Design review of a minibinder against tetratricopeptide repeat protein 36

The target, tetratricopeptide repeat protein 36: MASKRDQEILNCIFNPLQPMGESFFNDSPADDLEAELYERKLTILDEVESENIKEAKKLEIEGVKAAENGKTAEAIDIFSKAIQVAPTRPSGYNNRAQAYRLLEKDSEAMLDLNNAINLSQGKGHAARQAFCQRGMLLRKEGKDPEAKTDFEKAANLGSDFAKAQVVEMNPYAALCNMMLHDVFTKLQRGDVE

The starting binder: GDADFAAFLVEVYREFIRRLLERLPVWDVDPDEDDPDGRPERGMRRAIDAERSFPAAVLRLYRRVDGDLAEVRRRVDAYLDQ

Predicted structure:
Amino acid sequence: MASKRDQEILNCIFNPLQPMGESFFNDSPADDLEAELYERKLTILDEVESENIKEAKKLEIEGVKAAENGKTAEAIDIFSKAIQVAPTRPSGYNNRAQAYRLLEKDSEAMLDLNNAINLSQGKGHAARQAFCQRGMLLRKEGKDPEAKTDFEKAANLGSDFAKAQVVEMNPYAALCNMMLHDVFTKLQRGDVE
Amino acid sequence: GDADFAAFLVEVYREFIRRLLERLPVWDVDPDEDDPDGRPERGMRRAIDAERSFPAAVLRLYRRVDGDLAEVRRRVDAYLDQ
């Protein structure tokens, strides 16, 4: 059944010549009515998108639970449904990519991560997660410079994990030598804690 | 001797990181009121902690076996293969 808000929106669409919830004392000229109808159309589009996003989020949580219970193939099916419900939502692609990684289907994961990065336009939490995962795949392939670039992008988006990977990779030999120097100094003194 | 241990530590640390990255789940689900930190954030924090603590753990093992590098290699390889 349509909600009270849905009926108000439908009434506004089908009765555009009657003012909605305003008084003639405020005088709602035709320009004000057109602006109000435009904003109501934007609200309807936002509500449909919000419902699709809610369903996709629910499916994504279900898919993660299935994967955590070892049912990774089932999780991929669930994430594929989430993508069908909200095809421009990058999180569904990120989650399916993670499930593909668990099955060592790295090519499929890479395709999904590229889609997530494109859909997020390289911004926000979804892009951060996608850059982390793609960095991990690139490092598995031995493509360290490309992996470092992706980890740098995730770090710039706030990933502390990616920051740690960048430090480990670029001046990693120097940092590792510093850690080993501290370890050897403590070994020589017999003070290892 | 100790130079051999340092070379070994660099070797196994790199292998530890590689294996950690291959298995680290990076989910993208919104936190909810019951889990405001979210699953990806917990896993990634645990990974950072593991990376930071691994060299010290190997060093403690090296001291425990009185610098027997062959024994350290055996135990670390067994750990990495779990």
């Amino acid at each position: 059944m349509a909600s009270k808000r849905d009926q108000e929106i439908l009434n506004c669409i089908f009765n555009p010549l009657q003012p909605m919830g305003e008084s003639f004392f405020n005088d709602s000229p035709a320009d004000d009515l057109e602006a109000e109808l435009y904003e109501r159309k934007l609200t309807i589009l936002d509500e449909v998108e919000s419902e699709n996003i809610k369903e996709a989020k629910k499916l994504e949580i279900e898919g993660v639970k299935a994967a955590e219970n070892g049912k990774t193939a089932e999780a991929i099916d669930i994430f594929s449904k989430a993508i069908q419900v909200a095809p421009t939502r990058p999180s569904g692609y990120n989650n399916r990519a993670q499930a593909y990684r668990l099955l060592e289907k790295d090519s499929e994961a890479m395709l999904d991560l590229n889609n997530a990065i494109n859909l997020s336009q390289g911004k926000g939490h979804a892009a951060r997660q996608a850059f982390c995962q793609r960095g991990m795949l690139l490092r598995k392939e031995g493509k360290d410079p490309e992996a470092k670039t992706d980890f740098e992008k995730a770090a710039n988006l706030g990933s502390d994990f990616a920051k740690a990977q960048v430090v480990e990779m670029n001046p990693y030999a120097a940092l590792c030598n510093m850690m080993l120097h501290d370890v050897f100094t403590k070994l020589q003194r017999g003070d290892v804690e | 001797g100790d130079a051999d241990f340092a070379a070994f530590l660099v070797e196994v640390y790199r292998e530890f990181i590689r294996r950690l990255l291959e298995r680290l789940p990076v989910w993208d689900v919104d936190p909810d009121e019951d889990d405001p930190d979210g699953r990806p954030e917990r896993g990634m924090r645990r990974a950072i902690d593991a990376e930071r603590s691994f060299p010290a753990a190997v060093l403690r093992l090296y001291r425990r076996v009185d610098g027997d590098l062959a024994e350290v290699r055996r135990r670390v390889d067994a750990y990495l293969d779990q």

All structures and binding effects described here are computed predictions, not measurements.

The first variant gives the binder glutamate in place of Val10 and methionine in place of Leu59. From what the model says, the pair likely diminishes binding. Position 59, in the second helix, keeps target Val183 but trades Leu187 for Leu180, while Glu10 only grazes target Asn177 where valine had no steady partner. Neither swap is clearly responsible, and the starting design remains the current lead.

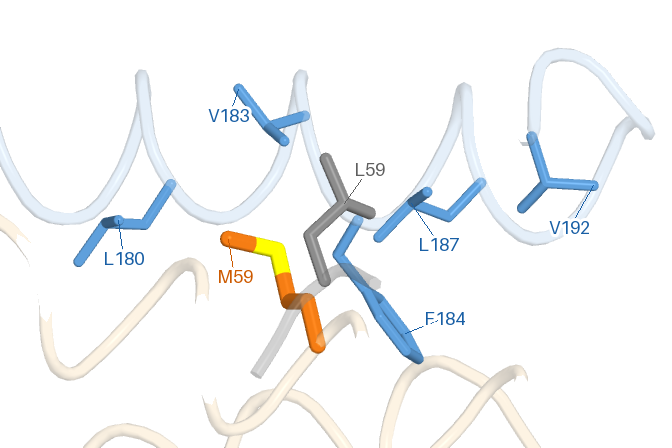
Methionine (orange) in place of binder Leu59 (gray), with target residues including Leu180, Val183 and Leu187 in blue. In every panel, a dashed line is a polar contact in that particular model; the text follows the consensus of the predictions, so the two can differ.

Next come lysine in place of binder Glu41, proline in place of Ile48 and aspartate in place of Glu51. One would expect far weaker binding than the current lead's, and no reliable pose emerges. The original residues meet target Arg128, Asp160 and Phe161, and Gln165, respectively. Lysine may repel the arginine, and proline may break the second helix.

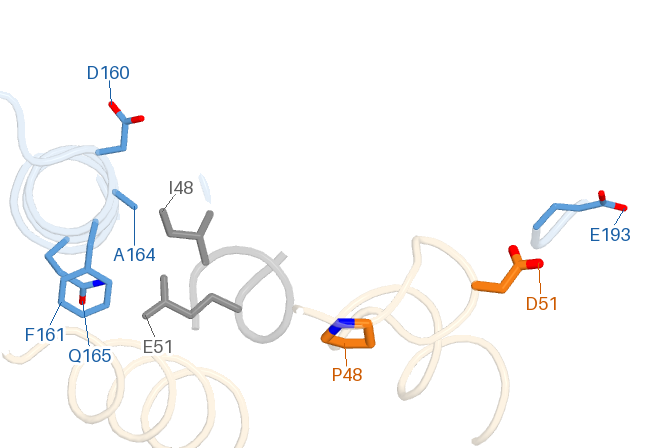
Proline and aspartate in place of binder Ile48 and Glu51, laid onto the earlier pose near target Asp160, Phe161 and Gln165.

Phenylalanine in place of binder Val10, glutamine in place of Asp28 and valine in place of Ala47 raise a flag for a large predicted affinity loss. The new contacts are uncertain. In the current lead's loop, Asp28 hydrogen-bonds to target Ser91, Asn94 and His125, a network that a longer, neutral side chain may fit poorly.

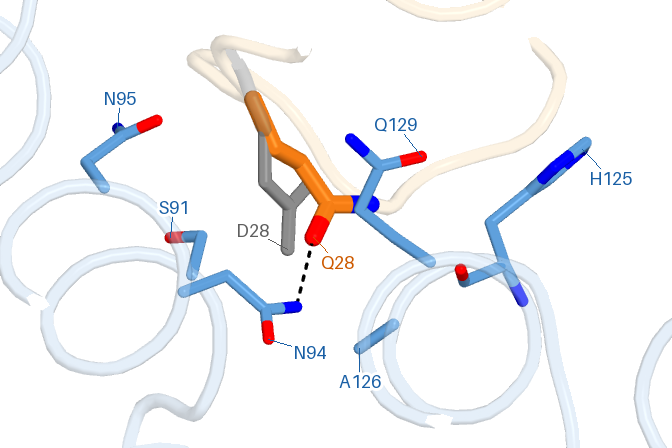
Glutamine in place of binder Asp28, near target Ser91, Asn94 and His125.

Owing to phenylalanine in place of binder Asp28 and leucine in place of Arg63, the modelled complex weakens sharply, with no dependable pose. A phenyl ring cannot reproduce the aspartate's hydrogen bonds, though changing Arg63, which rests against target Leu187, may also contribute.

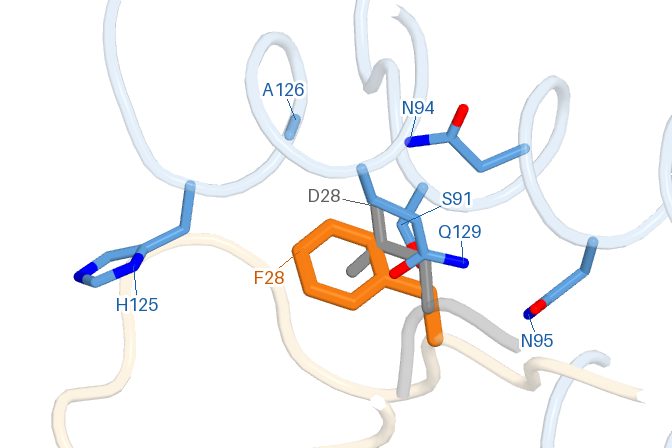
Phenylalanine in place of binder Asp28, near target Ser91, Asn94 and His125.

According to the model, alanine in place of binder Val26, histidine in place of Arg39 and glutamate in place of Pro40 likely diminish binding greatly. The binder's placement is unclear. Alanine presumably covers less of target Gln129, Gln133 and Met136, and histidine is a poor substitute in the salt bridge to target Glu68. The original proline only brushes target Gln129.

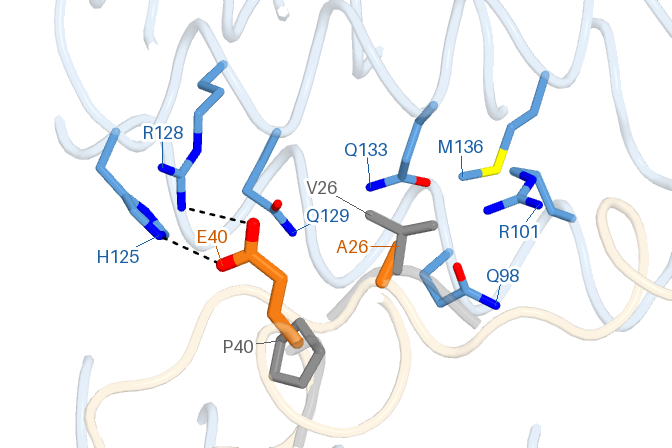
Alanine and glutamate in place of binder Val26 and Pro40, near target Gln129, Gln133 and Met136.

With leucine in place of binder Ala47 and phenylalanine in place of Tyr62, one would expect much weaker binding than the current lead's. No trustworthy pose results. Ala47 sits against target Phe161, where leucine may lack room. Tyr62 scarcely reaches target Leu187, so the contacts say little about that swap.

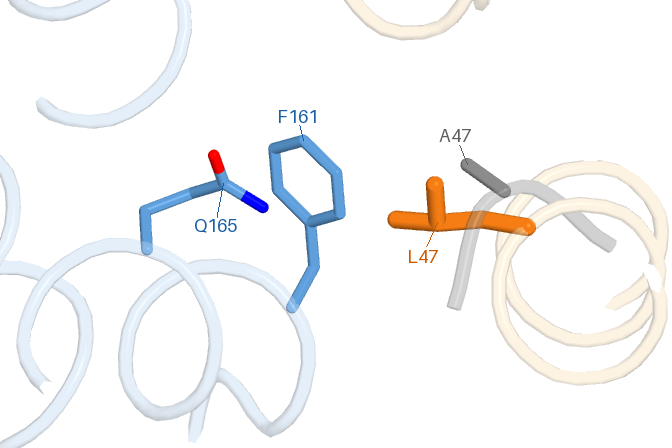
Leucine in place of binder Ala47, laid onto the earlier pose near target Phe161 and Gln165.

Glutamate in place of binder Leu21 and phenylalanine in place of Pro55 are flagged for a steep drop in predicted affinity, and the pose is unresolved. Leu21 nestles against target Met136, Arg139 and Phe161, a largely nonpolar setting where burying a carboxylate is probably costly. Pro55 has no steady partner in the current lead.

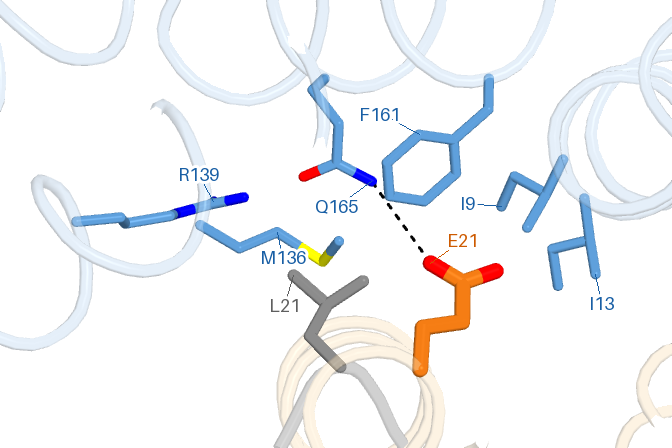
Glutamate in place of binder Leu21, near target Met136, Arg139 and Phe161.

With serine in place of binder Asp2, glutamine in place of Ala6 and leucine in place of Glu22, the computed complex weakens. Positions 2 and 6 both lose target Phe184, and Gln6 merely skims Leu180 nearby. Leu22 still lies against target Lys140, but without a complementary charge. Either change could explain the decline.

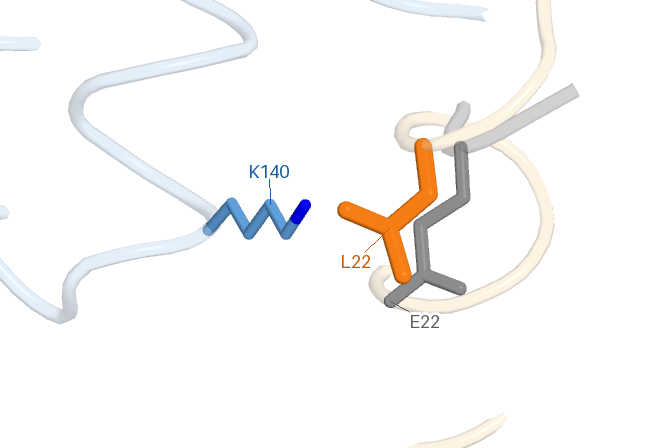
Leucine in place of binder Glu22, beside target Lys140.

The model suggests that leucine in place of binder Val26 and proline in place of Glu51 likely reduce binding severely, leaving no credible pose. Leucine may crowd the valine's site at target Gln129, Gln133 and Met136. Proline cannot make the glutamate's hydrogen bond to target Gln165 and may kink the helix.

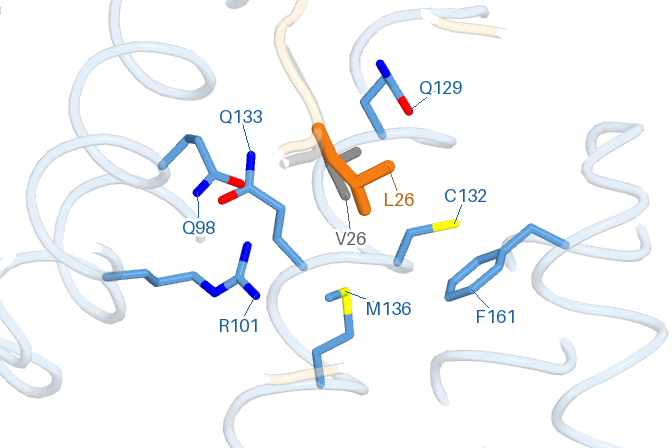
Leucine in place of binder Val26, near target Gln129, Gln133 and Met136.

Given aspartate in place of binder Arg14 and asparagine in place of Glu41, one would expect tighter binding than the current lead's. Arg14 has no steady contact, whereas Asp14 forms a salt bridge with target Arg139. Asn41 gives up the bridge to target Arg128 and only brushes Gln129. The charge reversal at 14 plausibly helps, though neither swap is tested alone. Both carry forward into the current lead.

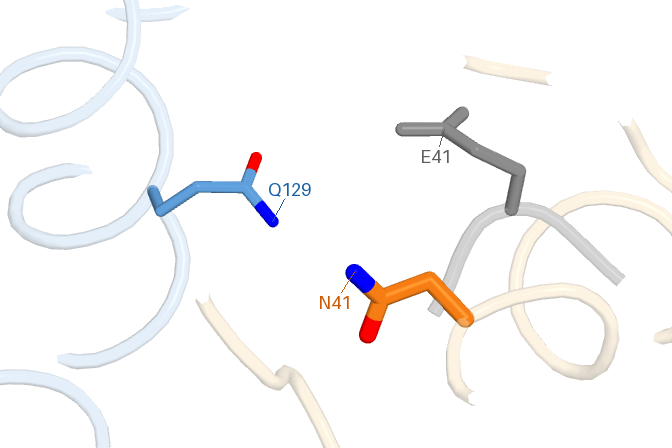
Asparagine in place of binder Glu41, beside target Gln129, with the old binder laid onto the new pose.

Phenylalanine in place of binder Arg18, alanine in place of Pro31 and valine in place of Ile48 draw a flag for a large computed affinity loss, without a reliable pose. Arg18 forms a salt bridge with target Asp144 and hydrogen-bonds to the backbone of target Arg139, neither of which a phenyl ring can do. Valine may also cover less of target Phe161 and Ala164. Pro31 has no lasting contact.

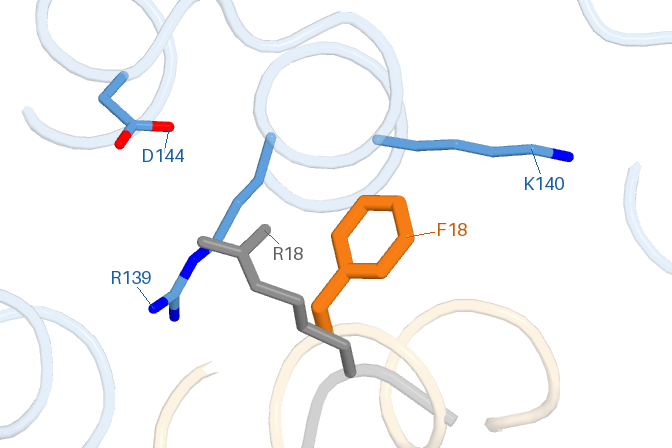
Phenylalanine in place of binder Arg18, near target Arg139, Lys140 and Asp144.

Owing to methionine in place of binder Leu21 and histidine in place of Glu51, the predicted complex weakens greatly, and the pose shifts. Met21 keeps the leucine's partners and adds target Phe151 and Gln165, while His51 loses the hydrogen bond to Gln165 and hardly reaches target Glu168. The added contacts may reflect displacement more than a better fit.

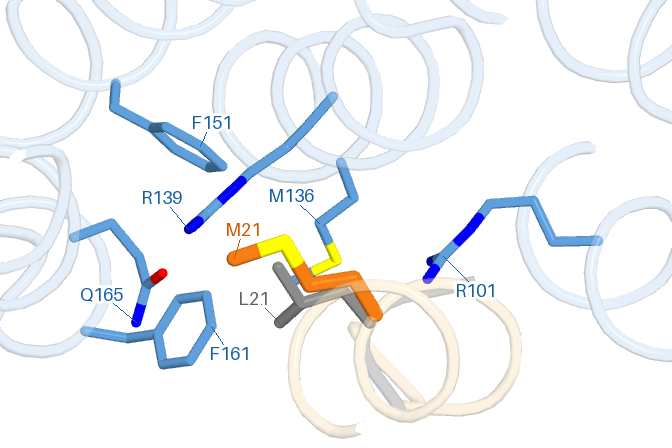
Methionine in place of binder Leu21, near target Met136, Phe151 and Phe161, with the old binder laid onto the new pose.

By the model's account, glutamine in place of binder Glu22, arginine in place of Pro25 and glutamate in place of Asp28 likely diminish binding sharply. As the binder shifts, Gln22 moves from target Lys140 to Glu104, and Arg25 loses the proline's close fit against target Gln98. Glu28 gains a salt bridge to target Arg128 but loses the side-chain hydrogen bonds to Ser91, Asn94 and His125, suggesting that length matters here even when charge is preserved.

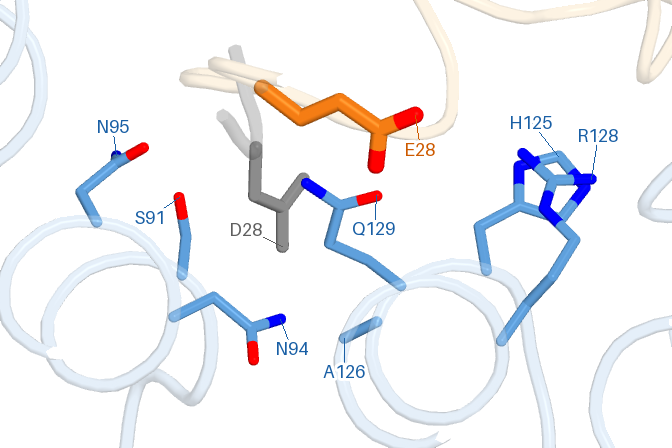
Glutamate in place of binder Asp28, near target Ser91, Asn94, His125 and Arg128.

With glycine in place of binder Ile17, valine in place of Leu24 and serine in place of Pro40, one would expect tighter binding than the current lead's. Gly17 sheds only marginal contacts. Val24 loses target Phe161 but keeps Met136 and the backbone hydrogen bond to Arg101. Ser40 trades contact with target Val64 for a backbone hydrogen bond to Gln129, and binder Tyr13 settles against target Pro171 and Met178. The smaller residues may together allow closer seating. All three swaps join the current lead.

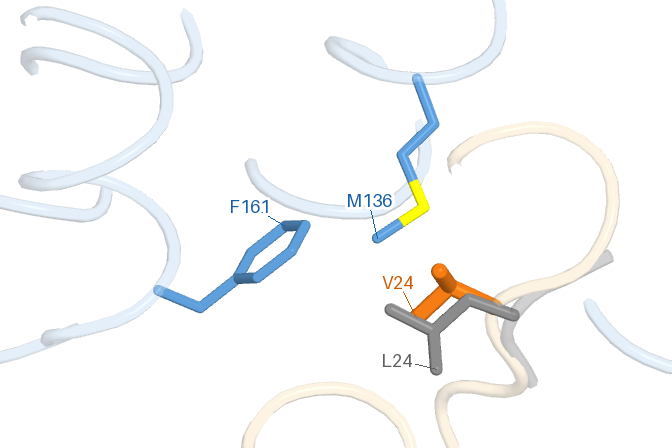
Valine in place of binder Leu24, near target Met136 and Phe161.

Alanine in place of binder Leu9 and asparagine in place of Glu22 are flagged for a large predicted affinity loss. They still meet target Leu175 and Lys140, respectively, but the pose shifts, and binder Val10, Tyr13 and Asp14 lose their respective contacts with target Leu175, Met178 and Pro171. The shorter side chains may seat the first helix less well, and neither is kept.

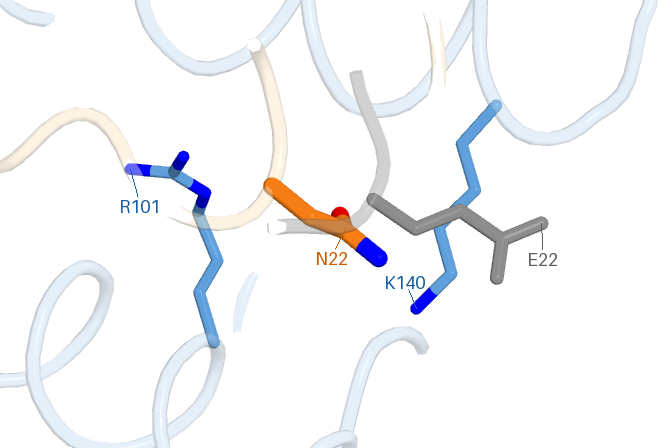
Asparagine in place of binder Glu22, near target Arg101 and Lys140.

The best design overall carries Asp14, Gly17, Val24, Ser40 and Asn41. It is predicted to bind far better than the start, with a confidently modelled interface.

Its sequence: GDADFAAFLVEVYDEFGRRLLERVPVWDVDPDEDDPDGRSNRGMRRAIDAERSFPAAVLRLYRRVDGDLAEVRRRVDAYLDQ

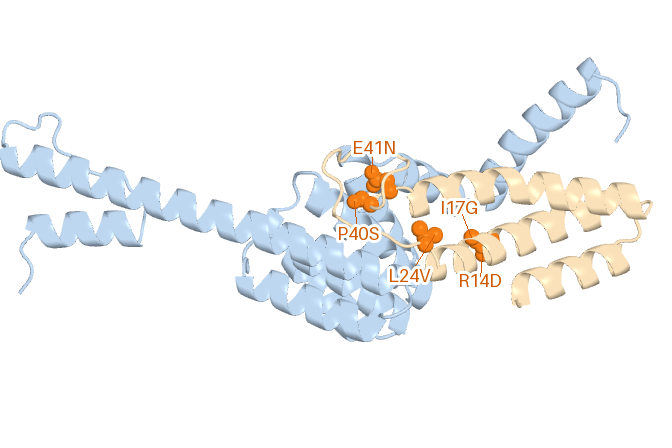
The whole final complex, with the target pale blue, the binder pale orange and side chains that differ from the start as orange spheres.

Because every variant combines swaps, preferences at single positions are inferences. In the binder's loop, the predictions favor a short acid at 28 for target Ser91, Asn94 and His125, and valine at 26. Between them, the unvaried Trp27 lies against target Val64, Phe79 and Leu102. On the helices, they favor Leu21, a small Ala47 and Ile48 around target Phe161, and Leu9, Val10 and Tyr13 along target Leu175. Binder Asp14, Arg18, Glu22 and Glu51 supply polar partners for target Arg139, Asp144, Lys140 and Gln165, respectively.

The predictions accept the smaller residues at 17, 24 and 40 as a set, and a neutral residue at 41. They weigh against longer side chains at 28, resizing 26, charge at 21, bulk at 47 and proline at 48 or 51.